Designing a minibinder against a Streptomyces DUF3558 domain-containing protein

Target sequence: MKDSASTGSKARLALTGALVAIMVSGCSDAEPEQPKGLSPSQICDGALGPAGAPALERISGTDRFTELDGSNGNGDPNAFSLPLAAKRLHDDLSDRNQCQPYKVDSDFPVLTIDFEARAGHSDPAKVSTDDLSVYPLGRFAVTHRDGGATLVYSCPTKGDGEVSTPYIRARLTVTKGQVEPDSTDKDQMAVLTAVSRAMAEELGCATQAKLPSEVPDALTG

Starting binder sequence: EMDTRELVQIIQEEIQKLAELEEDEEEDEEDDDNPKFRHRSDIDPIIQNIMQRYQQRYGEDLTEKKVIEIFWIYLEANKGRYPGFTSFIKFRK

The predicted pose of the binder on its target:
Amino acid sequence: MKDSASTGSKARLALTGALVAIMVSGCSDAEPEQPKGLSPSQICDGALGPAGAPALERISGTDRFTELDGSNGNGDPNAFSLPLAAKRLHDDLSDRNQCQPYKVDSDFPVLTIDFEARAGHSDPAKVSTDDLSVYPLGRFAVTHRDGGATLVYSCPTKGDGEVSTPYIRARLTVTKGQVEPDSTDKDQMAVLTAVSRAMAEELGCATQAKLPSEVPDALTG
Amino acid sequence: EMDTRELVQIIQEEIQKLAELEEDEEEDEEDDDNPKFRHRSDIDPIIQNIMQRYQQRYGEDLTEKKVIEIFWIYLEANKGRYPGFTSFIKFRK
Repeated sequence: MKDSASTGSKARLALTGALVAIMVSGCSDAEPEQPKGLSPSQICDGALGPAGAPALERISGTDRFTELDGSNGNGDPNAFSLPLAAKRLHDDLSDRNQCQPYKVDSDFPVLTIDFEARAGHSDPAKVSTDDLSVYPLGRFAVTHRDGGATLVYSCPTKGDGEVSTPYIRARLTVTKGQVEPDSTDKDQMAVLTAVSRAMAEELGCATQAKLPSEVPDALTG
Repeated sequence: EMDTRELVQIIQEEIQKLAELEEDEEEDEEDDDNPKFRHRSDIDPIIQNIMQRYQQRYGEDLTEKKVIEIFWIYLEANKGRYPGFTSFIKFRK
């Protein structure tokens, strides 16, 4: 005789009716309250941080992103991870690991960030300023008028050879149709610098890289 | 099933590789220095490489027409980044 054990449950009939209505409404509509994709703070292994995440949102006009699914020809995941990008730093482009945020349902990435070990860098004094803005950070830092950015910073690393390379070149390219017209070249440098700071931490060279948490204004042009 | 994102990735890799054979850094003096890409037929090996690499990586054959279509969309979207490829856009029909 267990059916009558709940004495005093008469007052709960009104609550039962409300619960049923809520459950039916939520289940029947079948709408995801969770938006698909990753936030700006989650995409690219969370490497954007508090400076880069808002800049990516301004560039893209959205706060939901995806990454390329599956694996490359080496069997590595295409999704960006700081350890994998560091592991493949000295490999050919097709084997390197790239930060590529896509808007949900887009076929083209908003931007792509690639990291490459370098023996040297261009002389900033030789850069024409017609189509470039020069930034006073790292060893070499520019944005392009039509989109894109390059940042070179000090970070000694070794590949499979024995020769150490002293620099990393971080390169950002944009897909023109994916970029909000009100976003700025400085927003692109902010994204590139933020991911580069995270890579410098992963590689153990943050002190040598000396990358600022806030991107300075471009030099007068 | 064809995935446009995967095709765009291979196109991006091929173009970046070709751009790196020219210069590694941002230098815009002597911008008139890409003689290798003077004719529309200079594109054919690039398209074939993209098709071959897509098949090797994903196991699917793409039509040449589809690869060419996405290739031009990518170049147009990125022409400011790859000035040596701007001459190819002039040969587009």

All structures and binding outcomes described here were computed by a model, and none was measured.

1. The first variant carried E13->Q in helix 1 of the binder, where the glutamate had rested against the target's S94. It was predicted to bind more tightly and became the template, the design on which further mutations were made. Q13 leaned on target L93 instead, and the pose shifted: binder R57 reached target N72, while binder R81 left T173 and the like-charged R171. A neutral amide may have suited the leucine's neighborhood, though the gain could also have come from the repositioning.

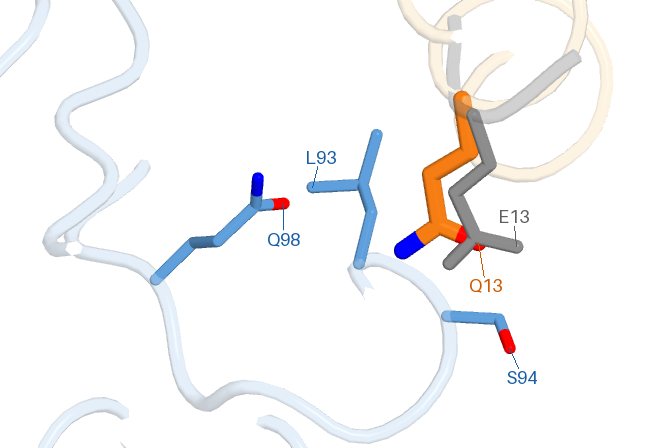
E13->Q near target L93, S94 and Q98, with the old side chain in gray, the new one in orange and target residues in blue. In every panel, a dashed line is a polar contact in that particular model; some don't hold up in repeat predictions, and the text doesn't count them.

2. Next came R5->Q and Q16->E in helix 1, with A77->K in helix 3. R5 had hydrogen-bonded to target T66 and the backbone of K103 and S106, while lying against L68, Y102 and D107. Q16 had touched target L93, and A77 had shared a backbone hydrogen bond with K176. Predicted binding was far weaker, and the template was kept. The model could not place this binder reliably. Losing the arginine's network was one plausible cause, but either new charge could have contributed.

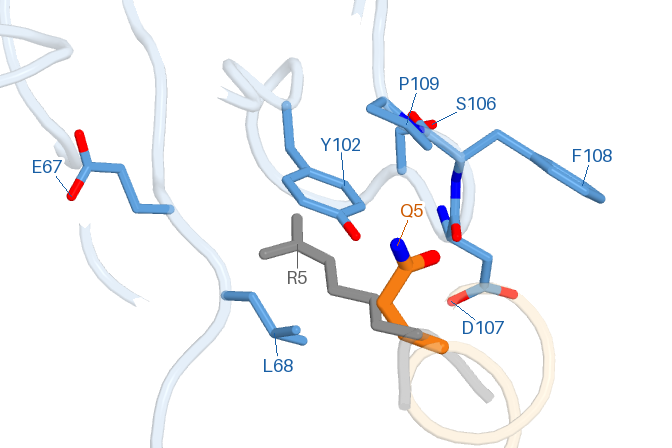
R5->Q beside target L68, Y102, S106 and D107.

3. R5->S, E20->T and E23->R all fell in helix 1. R5 held the network just described. E20 had formed salt bridges with target R169 and R171 while sitting near the acidic D114 and E116, and E23 had paired with R171. This variant was predicted to bind much more weakly and was dropped. No dependable pose emerged. Serine was probably too short to replace R5, and R23 may have been repelled by R171.

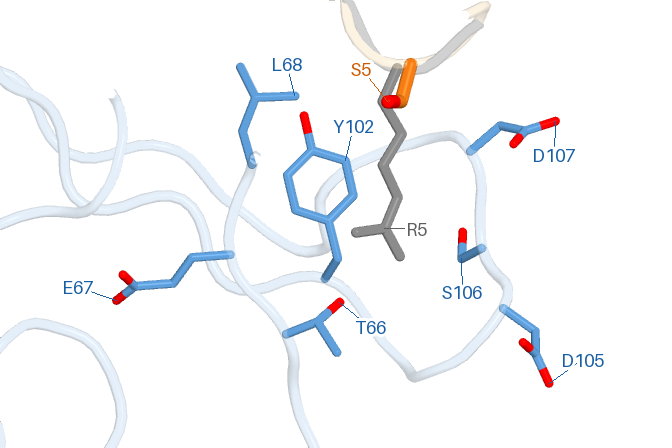
R5->S with target T66, L68, Y102 and D107.

4. V8->A and E23->K changed the helix 1 residues that had packed against target F108 and paired with R171, respectively. The prediction was for far weaker binding, so the template stood. With the pose uncertain, the cause could only be inferred: alanine offered the aromatic ring less nonpolar surface, and lysine brought a positive charge toward an arginine.

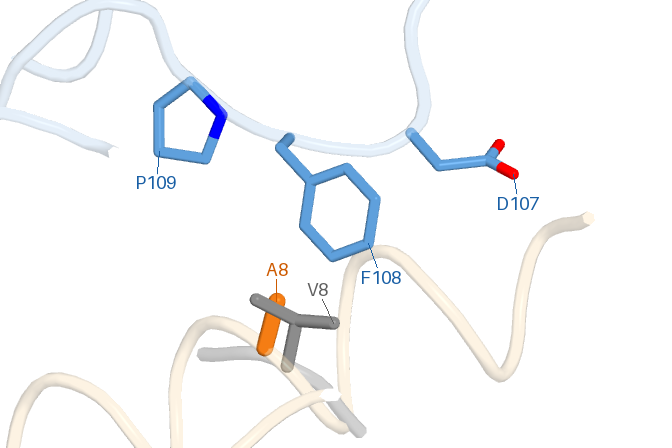
V8->A next to target D107, F108 and P109.

5. Q9->L replaced a helix 1 glutamine that had lain against target L68 and hydrogen-bonded to Q100. Predicted binding was essentially unchanged, and the mutation was not adopted. Leucine kept the L68 contact but could not form the hydrogen bond. Either that bond was worth little or leucine's nonpolar packing made up for it.

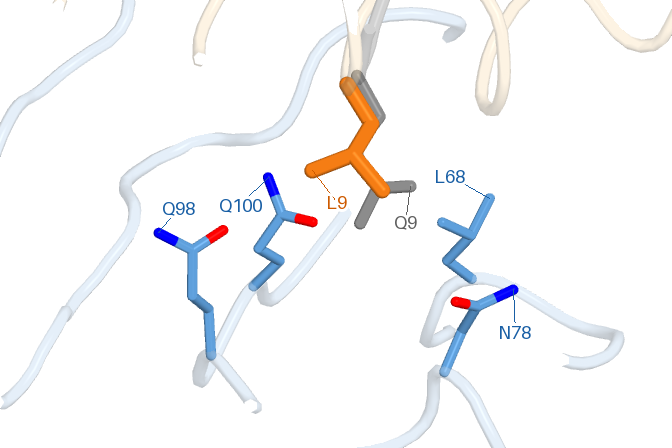
Q9->L among target L68, N78, Q98 and Q100.

6. R5->Q was combined with R57->E in helix 2 and K79->Q in the loop after helix 3. Besides the R5 network, this involved R57's contact with target N72, its hydrogen bonds to the backbone of S71 and N72, and a bond from K79's backbone to K176. The variant was predicted to bind more weakly and was set aside. Q5 retained Y102, D107 and the S106 backbone, but lost T66, L68 and K103. E57 touched only G73, Q79 had no lasting contact, and binder Q12 lost its bond to T112. Glutamine seemed only a partial substitute for R5, although the other mutations may have shared the blame.

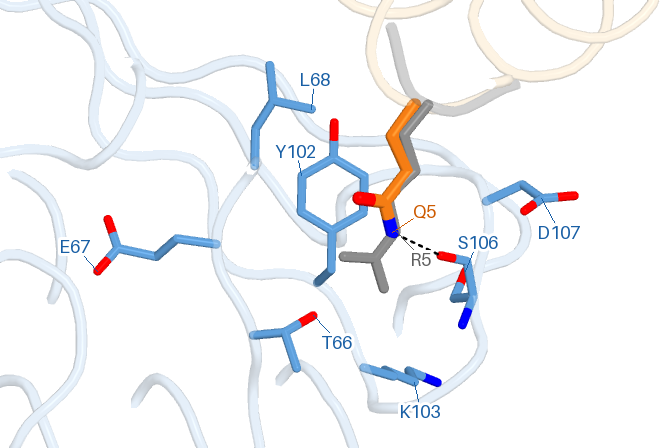
R5->Q near target T66, L68, Y102, K103 and S106.

7. R81->N altered the loop after helix 3, where the arginine had hydrogen-bonded to the backbone of target G147. The model predicted about the same binding, and the template was retained. N81 only grazed G147 and V174, which suggested that the arginine's bond had contributed little.

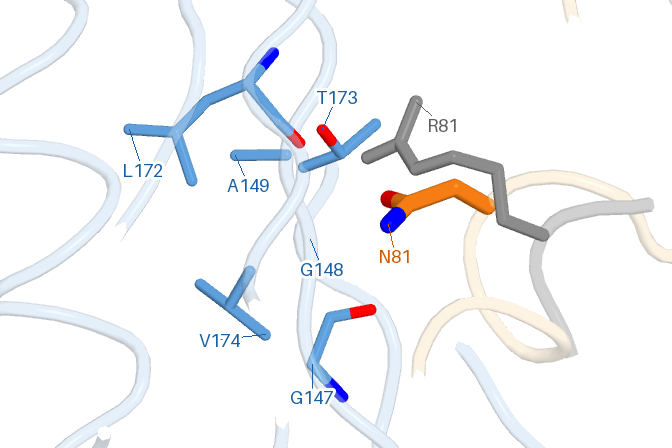
R81->N beside target G147, T173 and V174.

8. Q9->E, Q16->N and E23->S were made together along helix 1. Q9 had contacted target L68 and Q100, Q16 had touched L93, and E23 had paired with R171. Much weaker binding was predicted, and none of these was kept. The model found no convincing arrangement for the complex. A charge beside L68 may have been costly, and asparagine and serine both favor helices less than the residues they replaced, but these effects could not be separated.

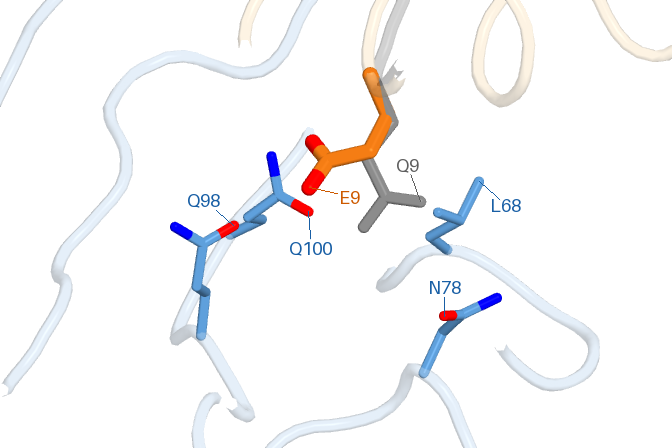
Q9->E with target L68, Q98 and Q100.

9. R5->Y and Q12->Y placed aromatic rings on helix 1. R5 had reached across the target's loops from T66 to D107, while Q12 had rested on T112 and hydrogen-bonded to it and to Q100. This pair was predicted to bind far more weakly and was discarded. It gave no trustworthy pose. A rigid tyrosine probably could not reproduce arginine's flexible reach and spread of hydrogen bonds, and the ring at position 12 may have crowded the interface.

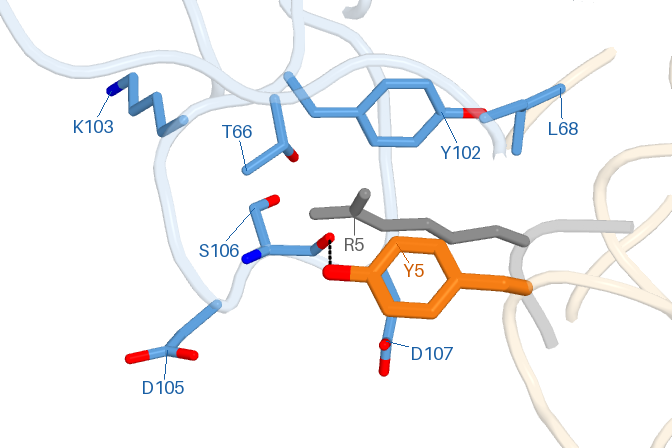
R5->Y near target T66, L68, Y102 and D107.

10. Y58->F in helix 2 was paired with A77->M in helix 3. Y58 had only brushed target S71, and A77 had made its backbone bond to K176. The variant was predicted to bind more tightly, and it became the template. M77 packed against target F108 and T175, while F58 made no persistent contact. Binder E6 also gained contacts with target L68 and N78, and R5 bonded to the V104 backbone. Methionine's longer nonpolar side chain reaching F108 was the likeliest explanation, though neither mutation was tested alone.

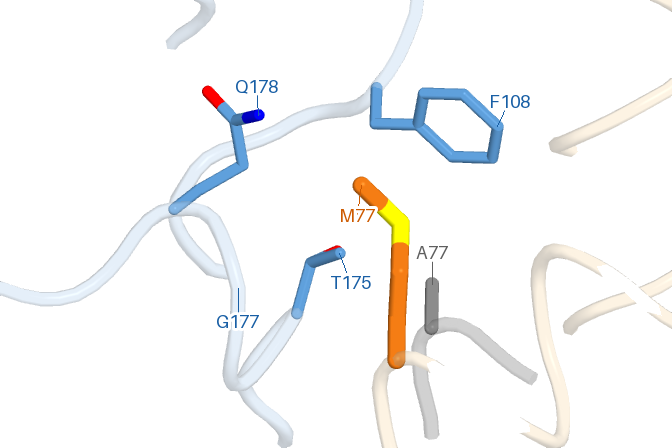
A77->M beside target F108, T175 and G177.

11. M77->F changed the helix 3 residue lying on target F108 and T175. With it came R81->V, replacing a loop arginine that now touched H144 and D146 and bonded to the G147 backbone. Binding was predicted to be much the same, so the template remained. F77 kept methionine's partners, added G177, and made backbone hydrogen bonds with K176 and G177. V81 lay against D146 and K176. Position 77 appeared to accept either large nonpolar residue, and the extra contacts brought no net gain.

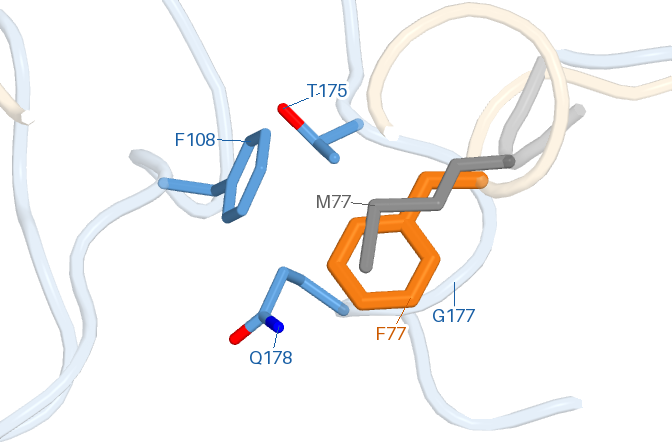
M77->F next to target F108, T175, G177 and Q178.

12. R5->M and E6->L in helix 1 were joined by Y74->L in helix 3. R5's network now included target V104, E6 had touched L68 and bonded to target N78, and Y74 had packed against F108. The variant was predicted to bind far more weakly and was not carried forward. Its placement on the target was uncertain. Methionine had much of arginine's length but neither its charge nor its hydrogen bond donors, a plausible cause alongside the loss of the ring at position 74.

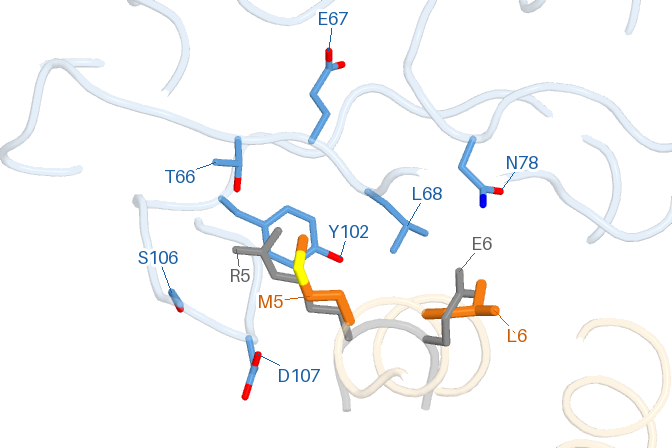
R5->M and E6->L with target T66, L68, N78, Y102 and D107.

13. Q9->W and K79->W introduced tryptophans into helix 1 and the loop after helix 3. Q9 had contacted target L68 and Q100, whereas K79 had scarcely reached K176. Weaker binding was predicted, leaving the template in place. W9 lay on L68 without the Q100 bond, and W79 only skimmed D146 and K176. Binder R5 lost L68 and V104, and E6 lost target N78. Since leucine had been tolerated at position 9, tryptophan's bulk disturbing its neighbors was a likelier cause than the missing Q100 bond, though W79 could not be excluded.

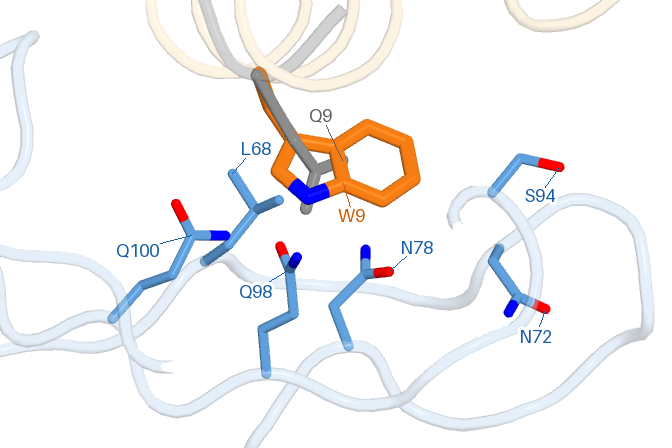
Q9->W among target L68, N78, Q98 and Q100.

14. E6->G and E23->Q in helix 1 accompanied G80->Y in the loop after helix 3. E6 had contacted target L68 and N78, E23 had paired with R171, and G80 had lightly touched H144 and D146. Predicted binding stayed about level, and the template was unchanged. G6 hardly met L68 and Q23 had no stable partner, but Y80 packed against D146 and K176, and binder K17 paired with target D92. Gains may have offset losses. The E23 salt bridge was evidently not indispensable, so its loss alone probably did not explain variants 3, 4 and 8.

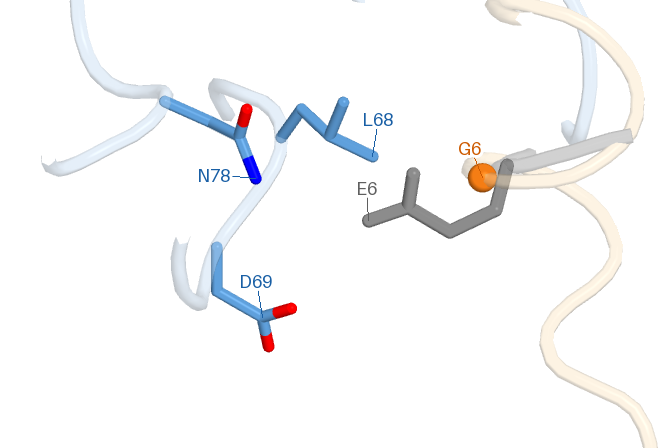
E6->G near target L68, D69 and N78.

15. E20->S in helix 1 was tested with R53->E in helix 2. E20 had paired with target R169 and R171 while lying near E116, and R53 had made glancing contact with S94. The pair made no clear difference to predicted binding and was not kept. Neither new residue held a contact with the target. In this mixed-charge patch, E20's attraction to the arginines may have been largely cancelled by repulsion from E116.

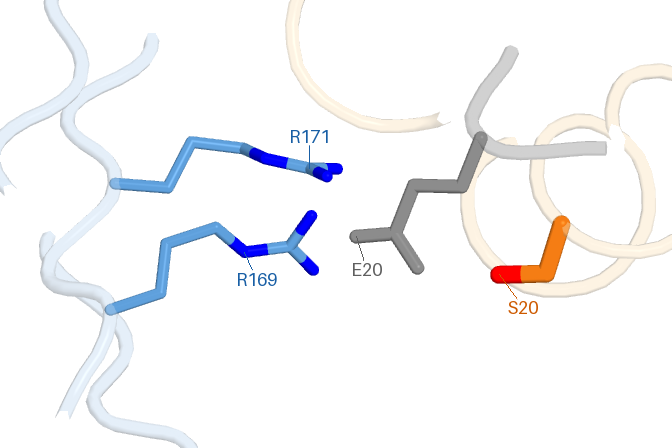
E20->S beside target R169 and R171.

16. V8->E, made alone, replaced the helix 1 valine that had packed against target F108. The binder was predicted to bind much more weakly, so the template kept its valine. No reliable pose remained. A carboxylate pressed against a phenyl ring and near the acidic D107 would have shed water with little in return. Together with variant 4, this pointed to a need for nonpolar packing at position 8.

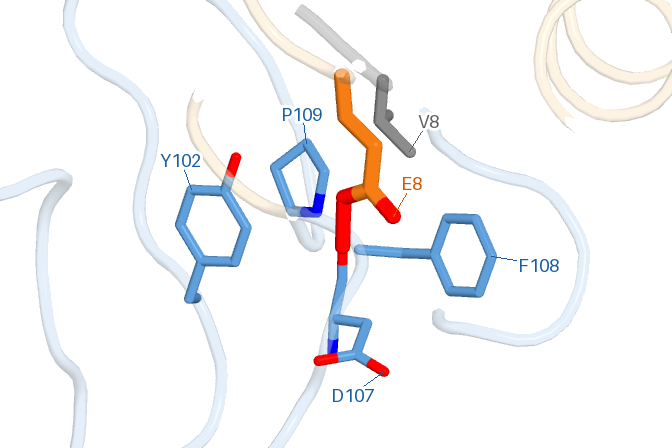
V8->E with target Y102, D107, F108 and P109.

17. E6->D and R57->A shortened side chains in helices 1 and 2. E6 had contacted target L68 and N78, and R57 had lain on N72 and bonded to the S71 backbone. Binding was predicted to be roughly equal to that of the template, which was kept. D6 just reached L68, and A57 had no regular contact. Both original residues therefore looked peripheral, and the loss of R57's contacts became a less likely explanation for variant 6.

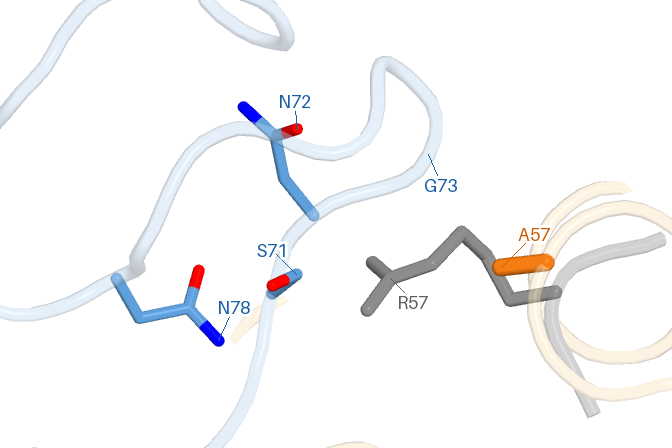
R57->A near target S71, N72 and G73.

18. Q12->N in helix 1 was combined with D31->L and D33->M in the acidic loop that followed. Q12 had hydrogen-bonded to target Q100 and T112, while neither aspartate had held any contact. This variant was predicted to bind more tightly and became the template. L31 packed against target L132 and F140, and M33 against H144, G148, A149 and R171. N12 only brushed T112, and binder E20 gained a salt bridge to R96. The loop's new nonpolar contacts probably outweighed the lost hydrogen bonds, though no mutation here was isolated.

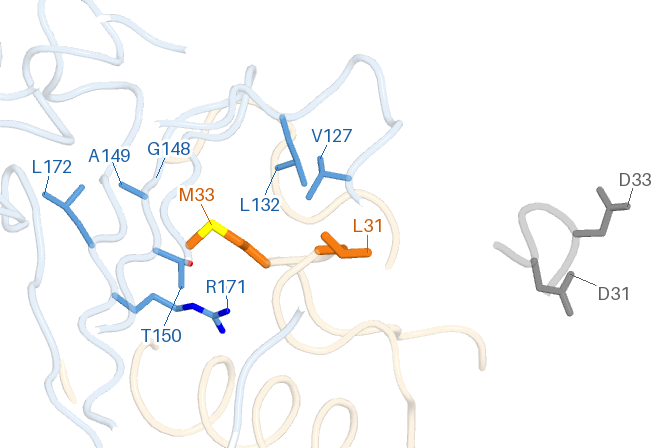
D31->L and D33->M with target L132, G148, A149 and R171.

Variant 18 was the best design overall and was predicted to bind far more tightly than the starting binder, with a confidently modelled interface. It carried Q12->N, E13->Q, D31->L, D33->M, Y58->F and A77->M.

Final binder sequence: EMDTRELVQIINQEIQKLAELEEDEEEDEELDMNPKFRHRSDIDPIIQNIMQRYQQRFGEDLTEKKVIEIFWIYLEMNKGRYPGFTSFIKFRK

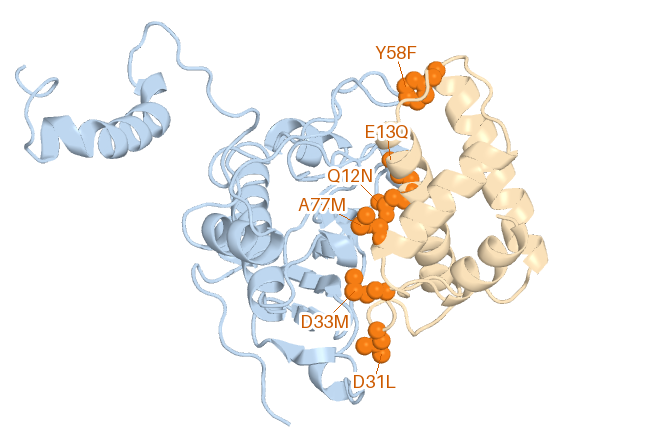
The final complex, with the target in pale blue, the binder in pale orange and side chains that differ from the start as orange spheres.

Taken together, the predictions favored nonpolar cover for target F108, supplied by binder V8, I73, Y74 and a large residue at position 77, either methionine or phenylalanine. They favored arginine at binder position 5, packing against target L68, Y102 and D107 and hydrogen-bonding to T66 and the nearby backbone. Every variant lacking R5 was predicted to bind more weakly, although each also carried other mutations. Neutral glutamine was preferred to glutamate at position 13, near target L93 and S94. Nonpolar residues at loop positions 31 and 33, reaching the target's strands around L132, F140 and H144, were favored as part of a combined change. Binder positions 6, 20, 53, 57 and 81 appeared more forgiving.

The clearest thing to avoid was an acidic residue at binder position 8. With less certainty, because they came in combinations, the predictions also argued against alanine there, tyrosine at position 12, tryptophan at position 9, and a positive charge at position 23 facing target R171.